# Substitutions in a nanobody modelled against photosystem reaction center subunit H

The surface this nanobody covered on photosystem reaction center subunit H, from Sphingomonas oleivorans, combined a loop rich in glycine and hydrophobic residues with a patch of leucines and valine, bordered by histidines and lysines. All structures and outcomes here were computed rather than measured, with each change judged by how a prediction model rated the interface.

Target: MPTDAPSAPPPSAPSHATKPTSRLVASDRVEGAAVYARDGHKLGTVRSFIIDRISGQIVFVVMSVGGFLGLGQKYHPLPWDMLAYDEFKDGYVINFDLDMLHGSPSYRPDDAPEFDEAYGQRIATYYMPSRKADY

Starting nanobody: QVQLQESGGGLVQAGGSLRLSCAASGYTTRLYIVGWYRQAPGKEREFVAAIFYWGLTEYADSVKGRFTISRDNAKNTVYLQMNSLKPEDTAVYYCAAQPTPDSPEDYWGQGTQVTVSS

In silico complex, binder last:
Amino acid sequence: MPTDAPSAPPPSAPSHATKPTSRLVASDRVEGAAVYARDGHKLGTVRSFIIDRISGQIVFVVMSVGGFLGLGQKYHPLPWDMLAYDEFKDGYVINFDLDMLHGSPSYRPDDAPEFDEAYGQRIATYYMPSRKADY
Amino acid sequence: QVQLQESGGGLVQAGGSLRLSCAASGYTTRLYIVGWYRQAPGKEREFVAAIFYWGLTEYADSVKGRFTISRDNAKNTVYLQMNSLKPEDTAVYYCAAQPTPDSPEDYWGQGTQVTVSS
């Protein structure tokens, strides 16, 4: 709960930009954040999260791309652990080969799948080659 | 600042093929999205196909399986291969580009005429 936390830090506190990294971030700081390729090109923005409601962990981030004249938006679920925050860009950088997006599972907002275990596994399996092989 | 020049239009018999080109200049990096739109006389401009920076492609349902969009990054040129052409594909075809996801404006070419005779 973002309870009694002030909207601004105390005057004597260092800015959050210069503090040691916290393991916590408010969800509204991640939603709308830019997503970049490693080469610096912007790919899209964070639309939402997919949360495992048993564990409470974020499993995927849904990136929104598109919105080009007459072309609707497309949503790409990305494994949360394959995004790294970049303070300089104030956004997230993908930690996988950009070519992976070409064939990745994606959907239009008006044709969204049920985000069940099978769909989640399909996404996880798709990105598995970008991870270290330990299975 | 981005300039787009279409080429490759012309007259073709139904069932034939054409390849359109869209050459981009005035921009030093790959464009975020490049797409093709078309407008027949008396109709609204409609989406045909698009290609994203990372190679994802999108097509209008009316052209899926017949048209293929592709990109040559070395030439900064996007192509539209149009096969199995039908008279209803007759239109002025426009190239359009969005340089970045946040661009407030899209860039458009001048258009190239495609005419498919029955």

Numbering runs sequentially along each chain, not by an antibody scheme. Every substitution was in the nanobody and was made on the current lead, the best design up to that point.

## 1. D102Y

D102Y was predicted to bind far worse than the starting design. D102, in CDR3, had rested against target K42 and formed a salt bridge with it. With tyrosine there, no reliable binding pose emerged. Losing the charge pair was a plausible cause, as was the bulk of the ring.

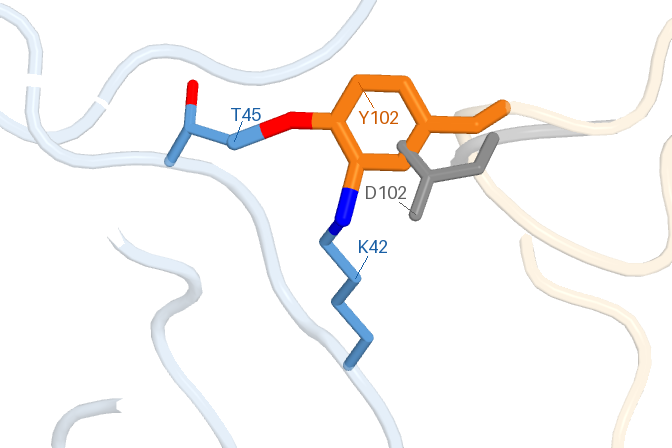
D102Y beside target K42 and T45, with the old side chain in gray, the new one in orange and target residues in blue. In every panel, a dashed line is a polar contact in that particular model; the text goes by what most predictions agree on, which may be fewer bonds.

## 2. Y32I/D106T

The calculation disfavored Y32I/D106T. In CDR1, Y32 had lain against target L43 and hydrogen-bonded to its backbone, whereas isoleucine, with no hydroxyl, met target H41 instead. In CDR3, T106 kept the aspartate's contact with target L69 but not with F68. Nanobody Y53 also lost its hydrogen bonds to target D39 and H41. New contacts, including a salt bridge from nanobody R30 to target D39, apparently did not compensate.

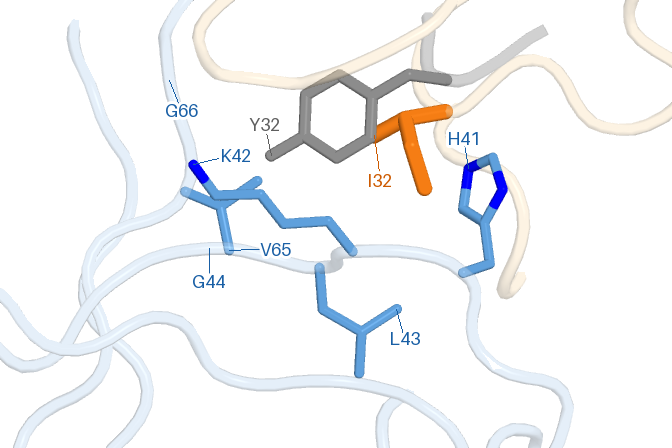
Y32I near target H41, L43 and V65.

## 3. G35E/F52V

G35E/F52V came out behind in the prediction, and its placement on the target was uncertain. G35, in CDR1, had only grazed target F68, while F52, in CDR2, had covered target V65, G66 and L71. Either a charge beside that hydrophobic loop or the loss of a broad ring could have been responsible.

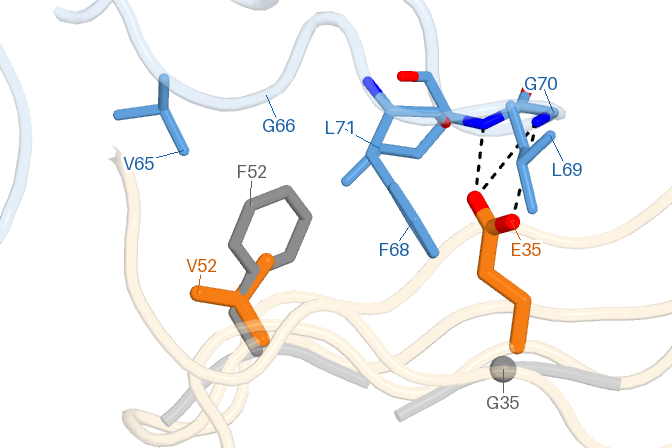
G35E/F52V with target V65, G66, F68 and L71.

## 4. T29V/Y53H

T29V/Y53H was expected to reduce affinity sharply, and gave no trustworthy pose. T29, in CDR1, had been at the fringe of target H41. Y53, in CDR2, had sat against target H41 and L98 and hydrogen-bonded to D39 and H41. A smaller, more polar histidine may have suited the leucine poorly, though its effect was not isolated.

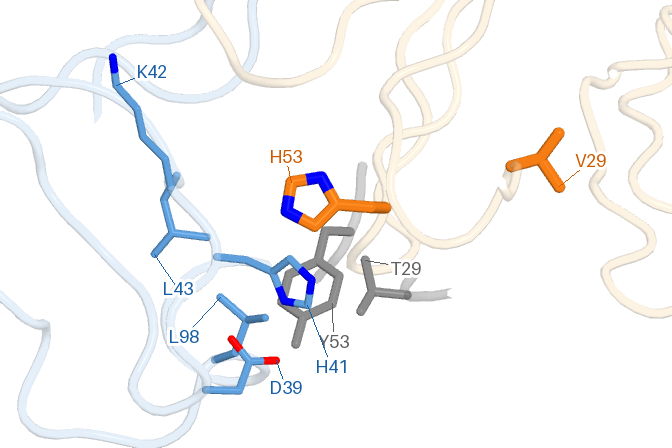
T29V/Y53H near target D39, H41 and L98.

## 5. T29D/R30I

T29D/R30I was predicted to bind better and became the current lead. D29 pressed against target H41 and hydrogen-bonded to it, a good pairing for a carboxylate and an imidazole. Its CDR1 neighbor at position 30 only brushed H41, as either arginine or isoleucine. Nanobody Y53 gave up its hydrogen bonds to target D39 and H41 but gained contact with L43. The aspartate offered the clearest explanation, although the two substitutions were not separated.

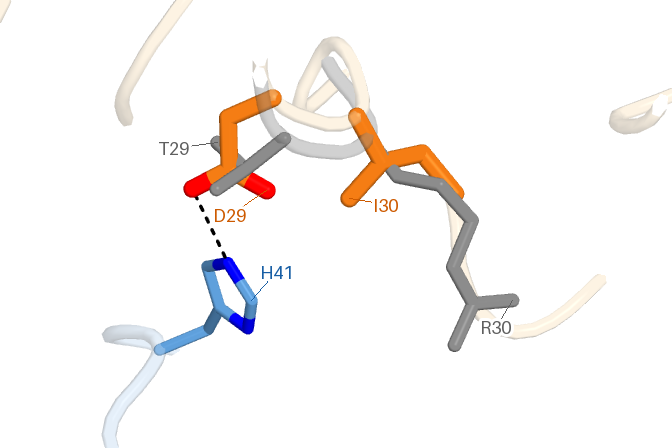
T29D/R30I beside target H41.

## 6. D102E

D102E was disfavored by the calculation. Glutamate kept both the contact and the salt bridge with target K42, yet nanobody D106 lost touch with target F68. The extra methylene may have nudged CDR3, suggesting that length mattered here as well as charge.

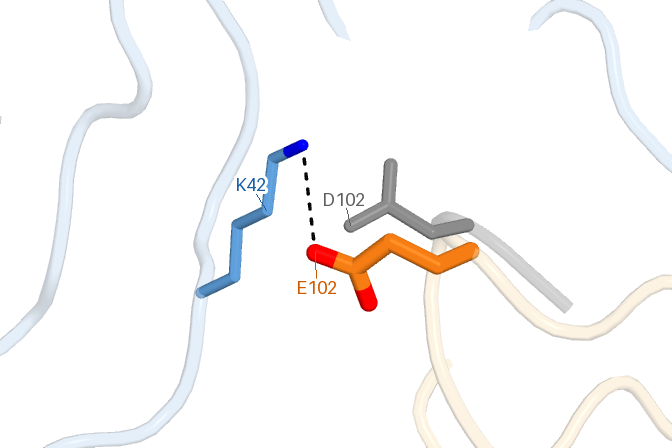
D102E beside target K42.

## 7. I30Q/Y53E

I30Q/Y53E fell far behind in the prediction, with no dependable pose. I30 had made only marginal contact with target H41, but Y53 had nestled among target H41, L43 and L98. Glutamate would replace that ring with a charge close to leucines and to target D39, making it the likelier cause.

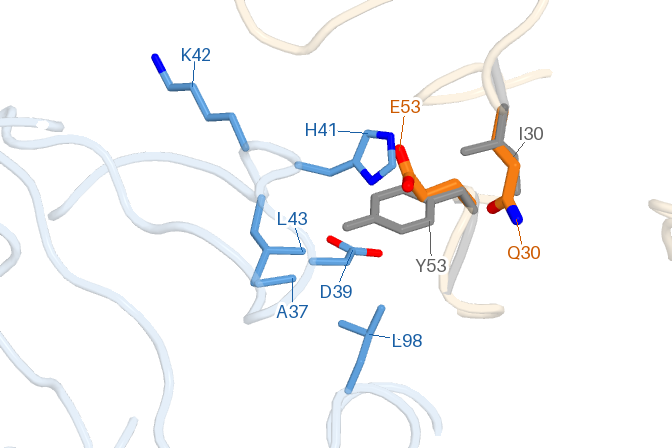
I30Q/Y53E laid onto the earlier design's pose, near target D39, H41, L43 and L98.

## 8. E58Y/D102N

E58Y/D102N was predicted to bind much worse. In CDR2, Y58 still lay against target L71 and K74 but could not keep the glutamate's salt bridge to K74. N102 offered target K42 only a hydrogen bond in place of a salt bridge, and nanobody D106 slipped off target F68. Neutralizing both acids probably cost more than these contacts could repay.

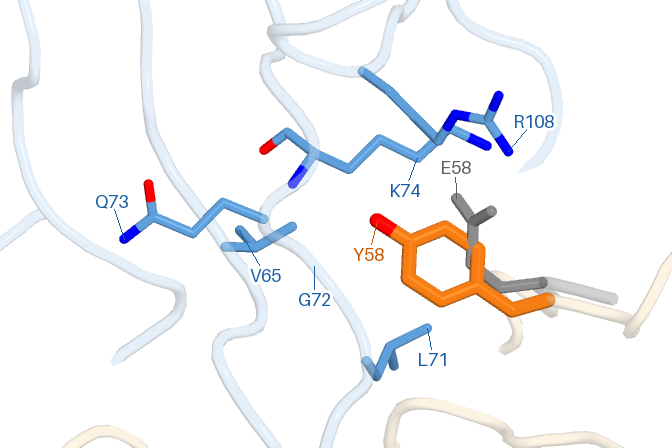
E58Y with target L71, K74 and R108.

## 9. Y53F/T57A/D106Y

Y53F/T57A/D106Y was expected to enhance affinity and took over as the current lead. F53 kept the tyrosine's contacts with target H41, L43 and L98, so the hydroxyl appeared dispensable. In CDR2, T57 had skimmed target K74, and alanine made no steady contact. Y106 lay on target F68 and L69, as aspartate had, and added a hydrogen bond to the backbone of target G67. An aromatic ring plausibly suited that greasy loop better than a carboxylate, but the credit belonged to the substitutions as a group.

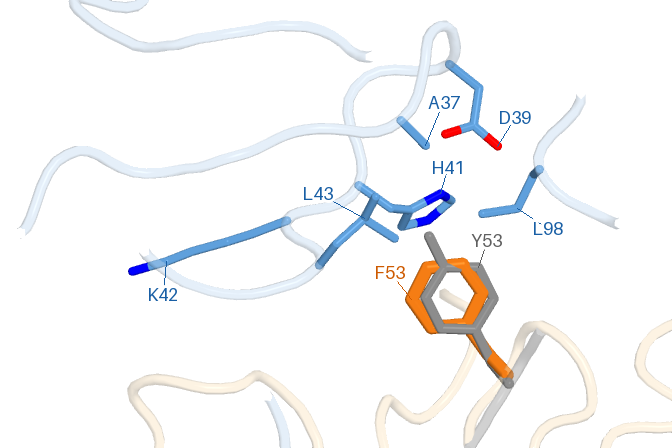
Y53F among target H41, L43 and L98.

## 10. I33T/A50M

I33T/A50M left predicted affinity about the same and was not carried forward. In CDR1, threonine largely gave up the isoleucine's contact with target F68, while position 50, in CDR2, met F68 as either alanine or methionine. Nanobody Y32 gained a hydrogen bond to the target G66 backbone, framework Y37 lost its bond to the target L69 backbone, and nanobody E58 left target L71. These shifts may have roughly cancelled.

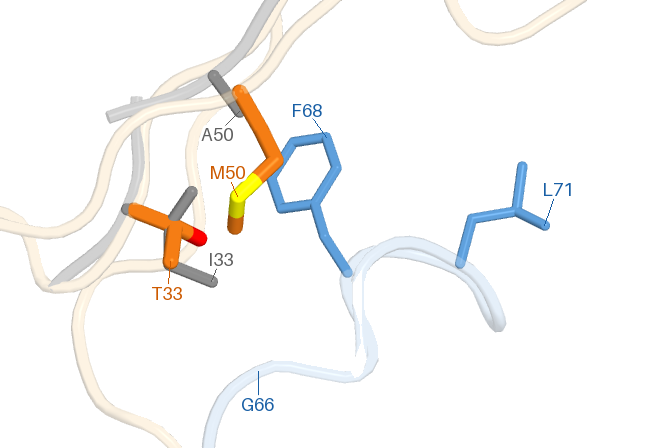
I33T/A50M around target G66, F68 and L71.

## 11. W54I/L56H

The calculation strongly disfavored W54I/L56H and found no convincing pose. W54, in CDR2, had spanned target L43, V65, L98 and L101, whereas nearby L56 had scarcely reached target H76 and H102. Isoleucine was probably too small for the tryptophan's hydrophobic patch, though the histidine may have contributed.

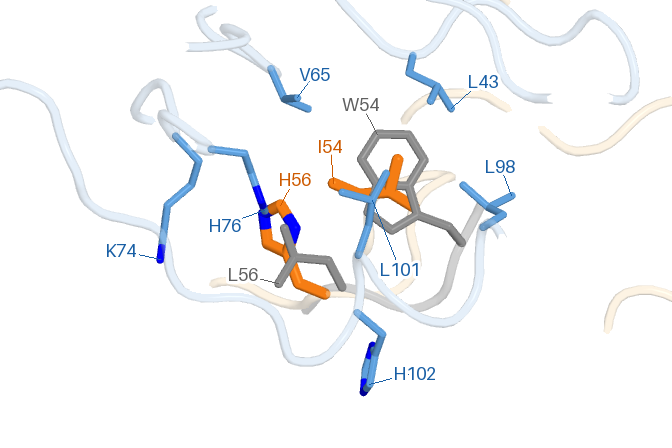
W54I/L56H with target L43, V65, H76, L98, L101 and H102.

## 12. E58L/A96G/Y106P

E58L/A96G/Y106P was predicted to bind worse. E58 had formed salt bridges with target K74 and R108 and touched L71, while leucine merely rested on target G72 and K74. P106 retained target L69 but lost F68 and the hydrogen bond to G67. Position 96, in CDR3, stayed at the edge of target F68. A new hydrogen bond from nanobody Q98 to the target L69 backbone was apparently not enough.

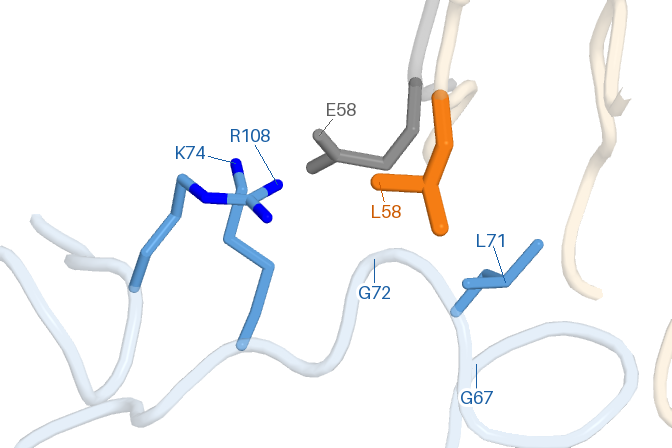
E58L near target L71, G72, K74 and R108.

## 13. I30G

I30G was expected to reduce affinity. Neither residue did more than brush target H41, so direct contacts did not explain the result. However, nanobody D29 lost its hydrogen bond to H41, even as nanobody Y32 gained one to the target G66 backbone. Glycine may have loosened CDR1 and let the aspartate drift.

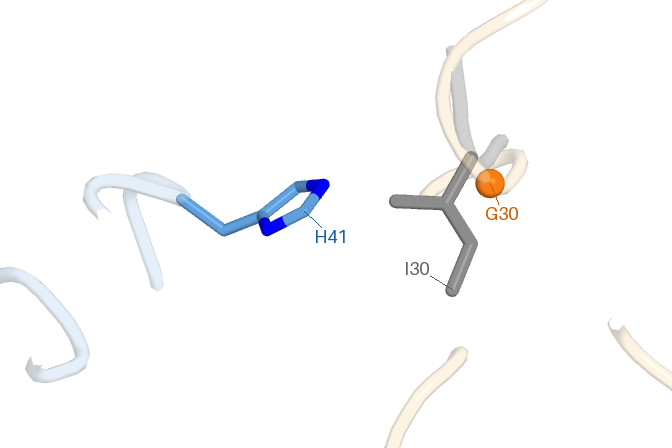
I30G beside target H41.

## 14. L56E

L56E came out ahead in the prediction and became the current lead. Leucine had hardly engaged target H76 and H102. Glutamate settled against target K74 and H102, forming a salt bridge with K74 and a hydrogen bond with H76. As a lone substitution, it was good evidence that the model preferred an acid at this basic, polar edge.

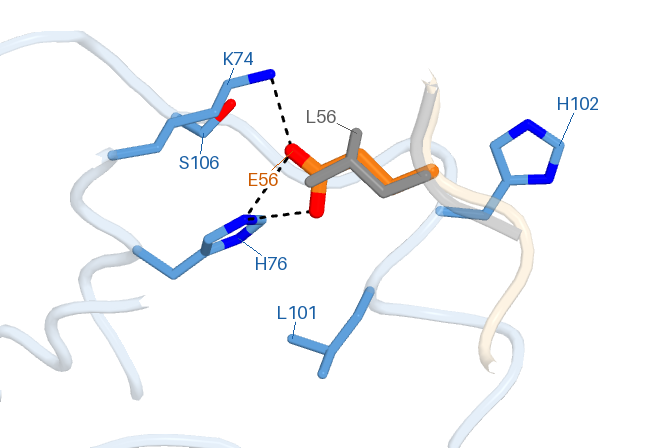
L56E with target K74, H76 and H102.

## 15. G55L

G55L made no clear difference in the calculation, so glycine stayed. This CDR2 position hydrogen-bonded to target H102 through its backbone, which leucine did equally well. The added side chain found no new partner.

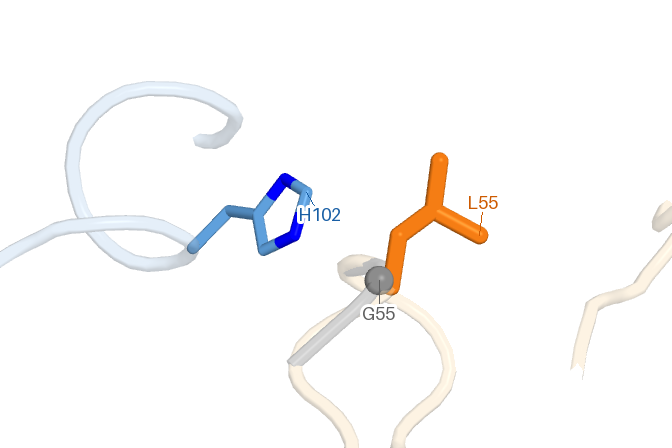
G55L beside target H102.

## 16. W54F/A96S

W54F/A96S was predicted to bind far worse. Phenylalanine kept target L43, L98 and L101 but no longer reached V65. S96 only grazed target F68 and L69, and nanobody I30 lost a contact with target H41 that it had made in the current lead. Together with trial 11, this suggested that the patch needed the full indole, although neither trial changed W54 alone.

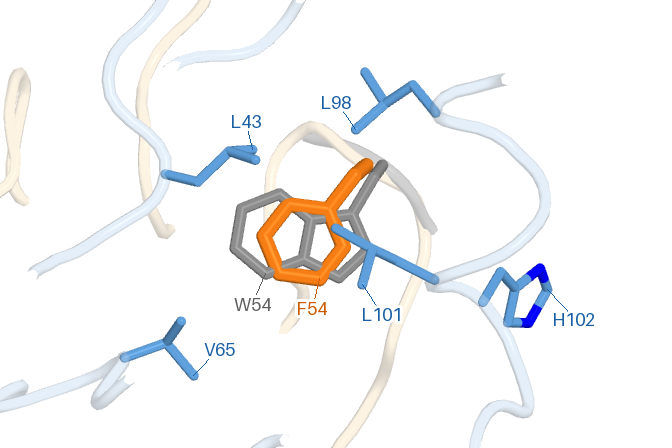
W54F among target L43, V65, L98 and L101.

## What the predictions favor on this target

The best design came from trial 14. It carried T29D/R30I/Y53F/L56E/T57A/D106Y, had a confidently modelled interface, and was predicted to bind far better than the starting nanobody.

Final nanobody: QVQLQESGGGLVQAGGSLRLSCAASGYTDILYIVGWYRQAPGKEREFVAAIFFWGEAEYADSVKGRFTISRDNAKNTVYLQMNSLKPEDTAVYYCAAQPTPDSPEYYWGQGTQVTVSS

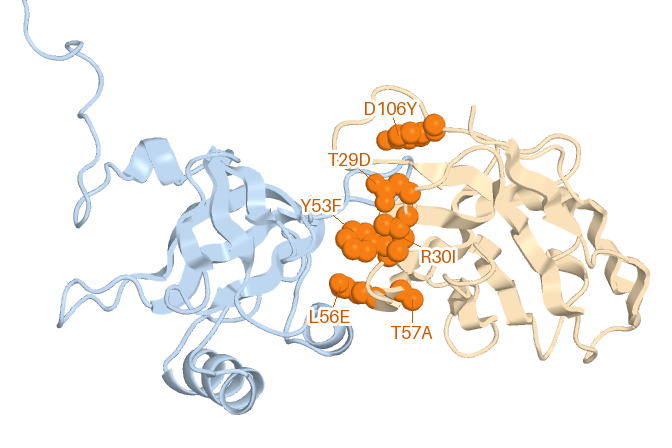
The final complex, with the target in pale blue, the nanobody in pale orange and side chains that differ from the start as orange spheres.

The predictions favor large aromatics on the hydrophobic center. Nanobody F52, F53 and especially W54 covered target L43, V65, L98 and L101 between them, with Y32 bonding to the L43 backbone. Target F68, L69 and L71 were met by nanobody Y106 and framework Y37, F47 and W108, and both tyrosines also bonded to that loop's backbone.

Around the rim they favor acids: nanobody D29 at target H41, D102 at K42, E56 at K74 and H76, and E58 at K74 and R108. Nanobody position 55 tolerated leucine, and positions 33 and 50 tolerated a paired change.

They argue against shrinking the central aromatics, placing polar or charged side chains at nanobody position 53, neutralizing E58 or D102, lengthening D102, or putting glycine at position 30. Only the warnings about positions 30 and 102 rested on single substitutions, so the others are less certain.